A protein surface that mixes oily side chains, charged groups and exposed backbone poses an awkward chemical problem. A binder has to cover the nonpolar parts while compensating every polar group it takes away from water. Here that surface belongs to a DUF261 domain-containing protein from Borreliaceae, and the binder is a 114-residue nanobody.

Target sequence: MMIESIRQDNKQLISCIGKWGCYFLCLHYFISVFKGIEFTVSDININYGKFVCMELIRSNCYILDPCRILKAYGLATSVRRESSTYKPVGREFEISEVKIKDLAGYHFMATRDSSVLYDSLALKERGMSYSITSKRIFNLI

Starting nanobody: DVQLQESGGGLVQAGGSLRLSCAASGSLLDLYRVGWWRQAPGKEREFVARIQRNGTTFLADSVKGRFTISIDSAENTLALQMNRLKPEDTAVYYCFALSFREYWGQGTQVTVSS

Backbone model:
Amino acid sequence: MMIESIRQDNKQLISCIGKWGCYFLCLHYFISVFKGIEFTVSDININYGKFVCMELIRSNCYILDPCRILKAYGLATSVRRESSTYKPVGREFEISEVKIKDLAGYHFMATRDSSVLYDSLALKERGMSYSITSKRIFNLI
Amino acid sequence: DVQLQESGGGLVQAGGSLRLSCAASGSLLDLYRVGWWRQAPGKEREFVARIQRNGTTFLADSVKGRFTISIDSAENTLALQMNRLKPEDTAVYYCFALSFREYWGQGTQVTVSS
């Protein structure tokens, strides 16, 4: 199973990941790309428990330290917040914060220059409107 | 930027074989993912096969046991060996590579007649 086929409505995901795990799933997407690891849903659920215990995420999937999550897989990174119009350069990769039209809260998806690489909610396929509101820009050291 | 060029497409009878090749302007072994996608008329582009940087391969369920993906490092080409072809394999086949962004070839037509 490819990470790109894992959606938040997958019933094998821990409920908290299914509800709020979009950023956490985006981090798994990039780990899969850079390290060649293909995570199962079971692997992602195990990582949730591990990283909650390590205080890298909260039990509601709020990301406390995304760079330490990546470093657990040997990826040394830094991260910063940038505007929705920022264009990544060099060895940068991005996770975009989006606002879904007429819904409360924010969503995260893996993007490059605002083009979607992985969206755990499949918003485009669902015909849903959204806008990018900011970007988390990671630099791979 | 990485430039990708497919070759080896054509017309083949059901049950036959084809081998697709993809030449790259840079070393394929330096890319995070390389692979093949296909698009049939009126359908969305779909995953066929890929090789991860660590050498692990993945194939779509519809082609497992029939298709094999490989890299010829000496020629710096990505290959897709397609055996026991079926009419539903008819599509434009695209070479794909991923680094920090996606790269796509122009595509090569594969037509499988019944």

All structures and binding outcomes here are computed predictions, with nothing measured. Numbering runs sequentially along each chain instead of following an antibody scheme. Each mutant is built on, and compared with, the best design so far, called the reference.

## Mutant 1: R33L/F100Q

Is the binder with R33L/F100Q weaker or stronger? Prediction: much weaker, so the starting design remains the reference.

In CDR1, R33 forms a salt bridge with target E4, hydrogen-bonds to target S32 and rests against target V33. In CDR3, F100 nestles among target F34, R91 and L140. The mutant cannot be placed reliably on the target, and either the lost charge or the lost ring could be responsible.

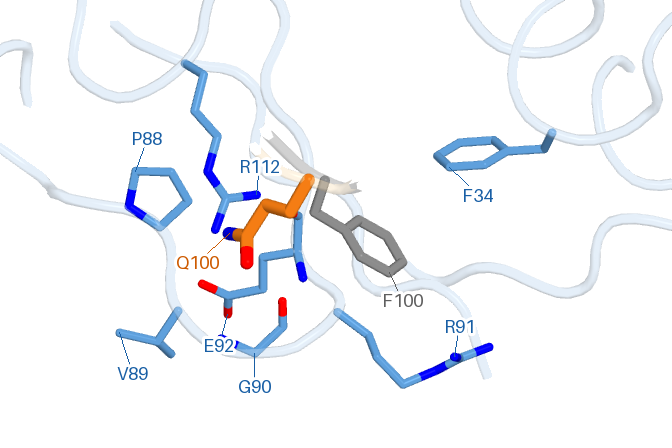
F100Q, overlaid on the reference pose, shows the old side chain in gray, the new in orange, and target residues including F34, R91 and R112 in blue. Only one of the repeated predictions is pictured each time, with dashes for its possible hydrogen bonds; some don't hold up in repeat predictions, and the text doesn't count them.

## Mutant 2: T56N/L98Q

Does T56N/L98Q make a better, worse or equivalent binder? Prediction: a better binder, and the new reference.

Q98 in CDR3 keeps leucine's contact with target V33 and adds a hydrogen bond to target Y29. In CDR2, N56 grazes target G36, where threonine had no steady partner, and Q52 gains a bond to that glycine's backbone. The added hydrogen bonds probably help, though neither replacement can take sole credit.

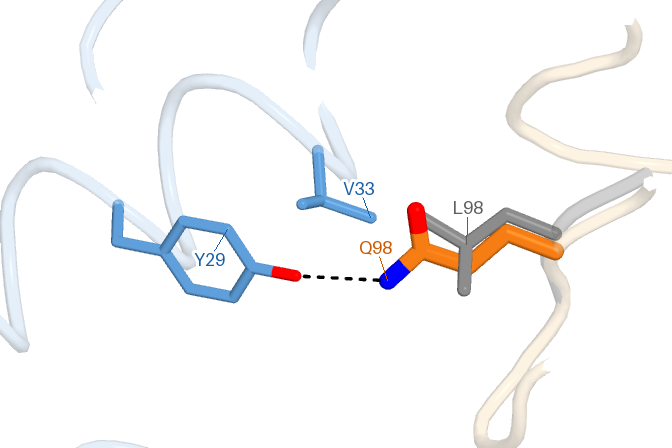
L98Q is shown beside target Y29 and V33.

## Mutant 3: Y32H/S99G/R101K

What does Y32H/S99G/R101K do to affinity? Prediction: it lowers it, and the reference stands.

H32 still lies against target V33 and F34, and binder position 99 remains marginal. The clearest change is in CDR3, where K101 only brushes target R112 and lacks arginine's salt bridge to target D113. Binder F58 also slips off target M1 and M2. The missing bridge is a plausible cause, but it is not tested alone.

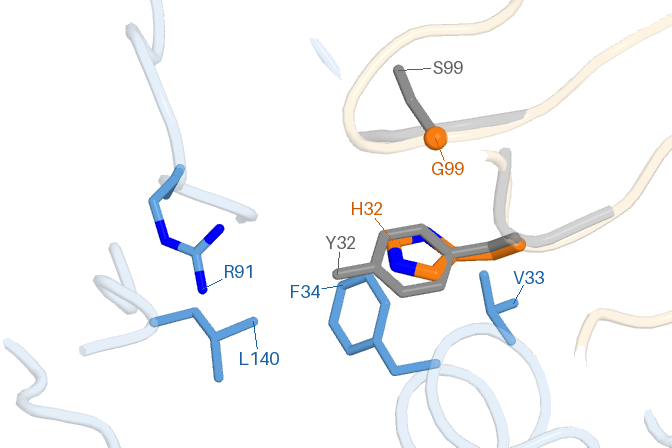
Y32H and S99G appear with target V33, F34, R91 and L140.

## Mutant 4: Q52Y/Q98E/S99D

Does Q52Y/Q98E/S99D raise, lower or preserve binding? Prediction: it raises it, and all three replacements carry forward.

Y52 gives up glutamine's bond to the target G36 backbone, but still covers that residue and hydrogen-bonds to target S32 and E38. Nearby, binder N54 and N56 gain bonds to the backbone of target K35 and G36, although R33 loses its bond to target S32. E98 keeps glutamine's contacts, and D99 skims target F34. A better fit for CDR2 seems the likeliest explanation.

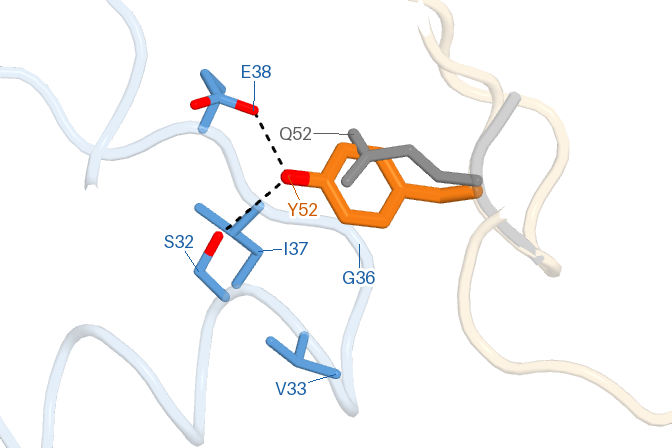
Q52Y is drawn with target S32, G36 and E38.

## Mutant 5: N54Y

How does N54Y alter recognition of the target? Prediction: recognition worsens sharply, so N54 stays.

Asparagine hydrogen-bonds to the backbone of target K35, at the end of a helix. Tyrosine merely leans on that residue, and binder R33 loses contact with target V33. Helix ends expose unpaired backbone groups, which may explain why a compact amide suits this spot better than a bulky ring.

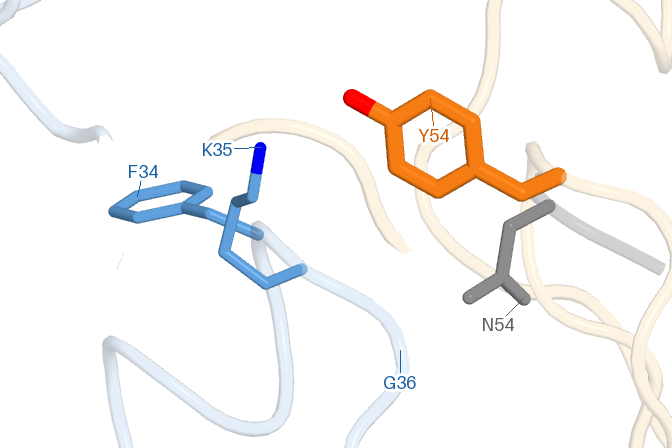
N54Y is shown near target F34, K35 and G36.

## Mutant 6: R50K/Y52H

Weaker or stronger: the binder with R50K/Y52H? Prediction: far weaker, and neither replacement is kept.

R50 in CDR2 bridges target E4 and E38, whereas lysine pairs only with the latter. Arginine's broad guanidinium group is probably better at spanning these acids. H52 finds backbone bonds to target V33, F34 and G36 but forfeits tyrosine's bonds to target S32 and E38, so either change may contribute.

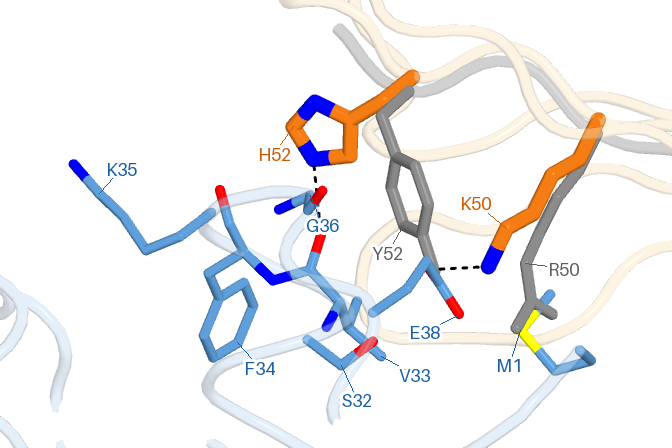
R50K and Y52H appear with target residues including S32, G36 and E38.

## Mutant 7: F100K

Is the F100K binder better, worse or equivalent? Prediction: much worse, leaving the reference in place.

Phenylalanine sits among target F34, R91, F93 and L140, with its backbone bonded to target R112. Lysine retains only a packing contact with that arginine, and binder R33 and E98 lose hold of target V33. A positive charge is likely unwelcome in a nonpolar patch flanked by arginines.

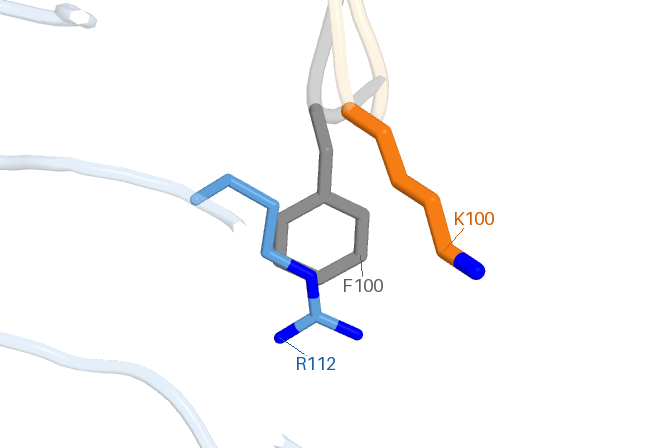
F100K is shown beside target R112, with the old binder overlaid on the new pose.

## Mutant 8: Y52Q

What does Y52Q do to affinity? Prediction: it lowers it greatly, so Y52 remains.

Without the tyrosine that reaches target S32, G36 and E38, the model finds no dependable binding arrangement. Yet glutamine occupies this position in the earlier references. Its effect may depend on the acidic binder residues now at 98 and 99, though the contacts do not show how.

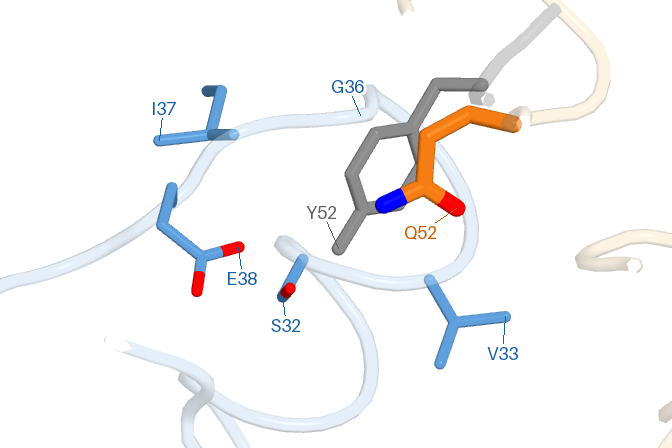
Y52Q is drawn with target S32, G36 and E38.

## Mutant 9: Y32T/N56S

Is binding raised, lowered or preserved by Y32T/N56S? Prediction: it is lowered substantially, and the reference holds.

Y32 spans target V33 and F34, while threonine reaches only the latter. S56 loses asparagine's bond to the target G36 backbone and scarcely meets that residue. Both side chains may simply be too short, but their effects cannot be separated.

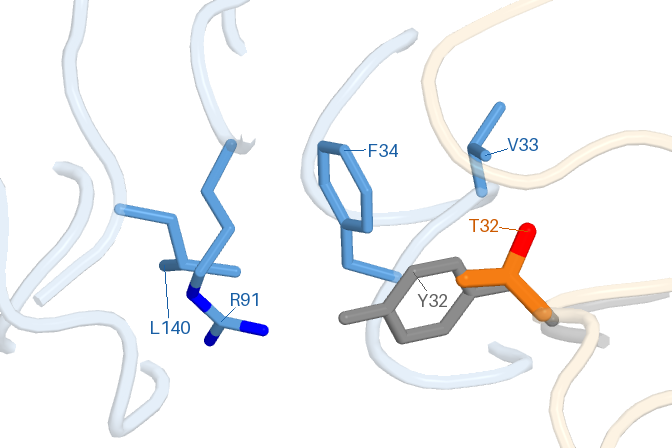
Y32T appears with target V33, F34, R91 and L140.

## Mutant 10: Y52N/N56T

How does Y52N/N56T change recognition? Prediction: it becomes far worse, and both replacements are dropped.

N52 still contacts target G36 and bonds to target E38, but misses target S32. T56 loses the backbone bond to target G36. Binder N54 also switches its bond from target K35 to G36, and E98 lets go of target Y29. Together, the replacements appear to unsettle a wider polar network.

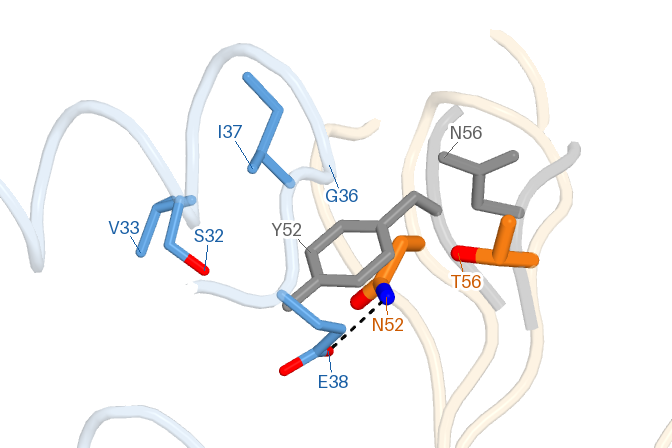
Y52N and N56T are shown near target S32, G36 and E38.

## Mutant 11: F100Y

Does F100Y leave the binder weaker or stronger? Prediction: neither to any clear degree, so the reference keeps F100.

Tyrosine stays against target F34 and R91 and meets target R112, though contacts with target F93 and L140 and the backbone hydrogen bond disappear. Keeping a ring on part of this patch seems to be enough.

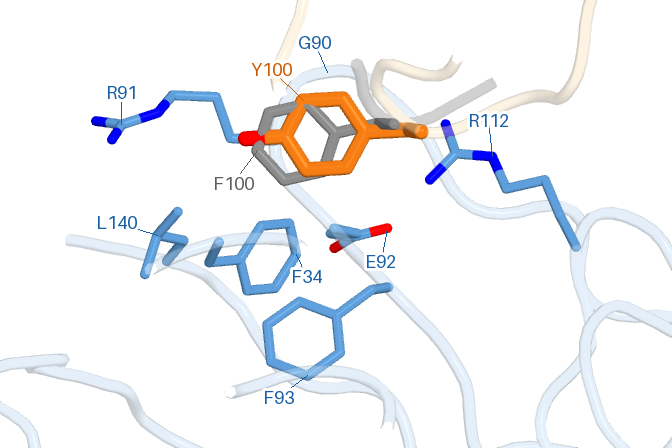
F100Y is drawn among target F34, R91, F93, R112 and L140.

## Mutant 12: R33G

Better, worse or equivalent: the binder with R33G? Prediction: much worse, so R33 is retained.

In this reference, R33 pairs with target E4, hydrogen-bonds to target Y29 and lies along target V33. Glycine has no side chain for those jobs, and no reliable pose emerges. This suggests R33 is an anchor, consistent with the result for R33L/F100Q.

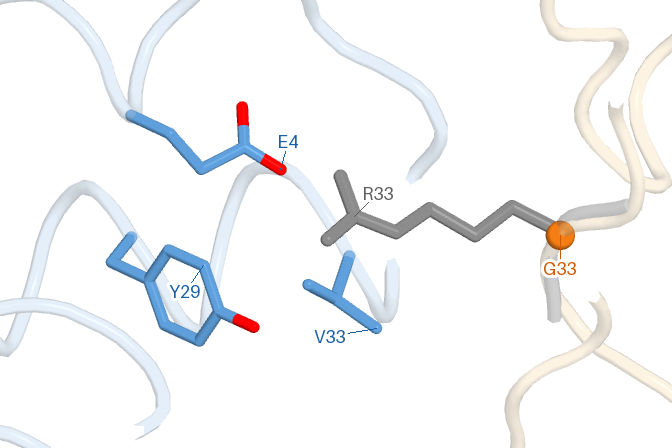
R33G is overlaid on the reference pose beside target E4, Y29 and V33.

## Mutant 13: D99S/F100M

What happens to affinity with D99S/F100M? Prediction: it holds about steady, and the reference is unchanged.

Like phenylalanine, methionine contacts target F34, R91 and L140, although it misses target F93. Binder position 99 hardly engages the target as either residue. Unless the changes offset each other, position 100 appears to need uncharged, mostly nonpolar bulk more than aromaticity.

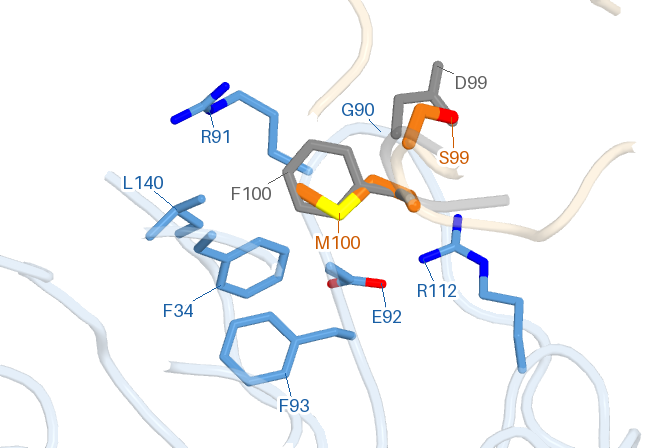
D99S and F100M appear with target F34, R91, R112 and L140.

## Mutant 14: F58Y/F100P

Does F58Y/F100P raise, lower or preserve binding? Prediction: it lowers it severely, and the mutant is discarded.

Y58 trades contact with target M1 and M2 for backbone bonds to target G36 and E38. P100 leaves the patch around target F34 and rests on target R112 and L117. The whole pose shifts, breaking the bridge from binder R50 to target E4. Proline's short, rigid ring is a reasonable suspect, but F58Y may share the blame.

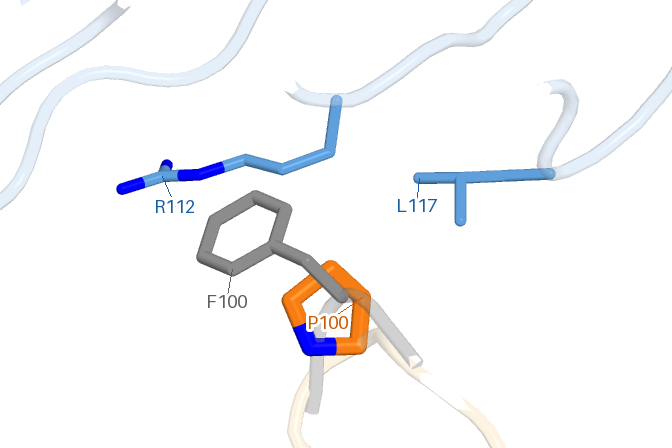
F100P is shown with target R112 and L117, with the old binder superimposed on the new pose.

## Mutant 15: E102Q

How does E102Q affect recognition? Prediction: recognition improves, making this the new reference.

Q102 in CDR3 keeps glutamate's contact with target L117 and adds a hydrogen bond to target Y29. Binder Y52 and F100 also gain packing against target E38 and R112, respectively. The amide can donate hydrogen bonds, and removing a charge may make it easier to share target Y29 with binder E98.

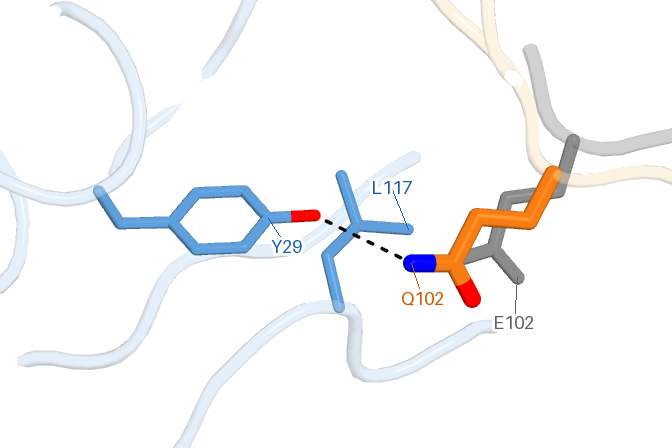
E102Q is drawn beside target Y29 and L117.

## What the predictions favor

The best design carries Q52Y/T56N/L98E/S99D/E102Q. It is predicted to bind far better than the starting nanobody, with a confidently modelled interface.

Final sequence: DVQLQESGGGLVQAGGSLRLSCAASGSLLDLYRVGWWRQAPGKEREFVARIYRNGNTFLADSVKGRFTISIDSAENTLALQMNRLKPEDTAVYYCFAEDFRQYWGQGTQVTVSS

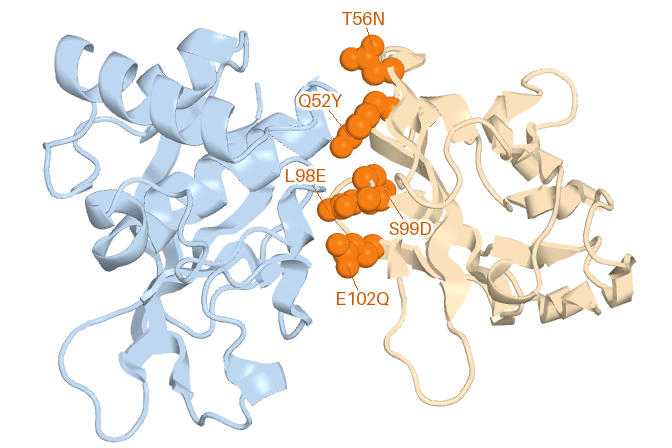
The final complex shows the target in pale blue and the binder in pale orange, with side chains changed from the start as orange spheres.

The predictions favor arginines at binder positions 33 and 50 to meet target E4, with R50 also reaching target E38. Around the target's helix end and loop, from S32 to E38, they favor the reach of binder Y52 and the small, backbone-bonding amides of N54 and N56. Target Y29 appears to suit hydrogen-bonding partners such as binder E98 and Q102.

The patch around target F34 calls for a sizeable, uncharged side chain at binder position 100: phenylalanine, with tyrosine and probably methionine as alternatives. Binder Y32, F58 and R101 look worth keeping, although the evidence comes only from combined replacements. Position 99 seems permissive.

The models argue against removing the arginine at binder position 33, shortening 52, putting tyrosine at 54, or placing lysine, and probably glutamine or proline, at 100. New hydrogen bonds look most useful when the existing salt bridges and most of the nonpolar packing survive.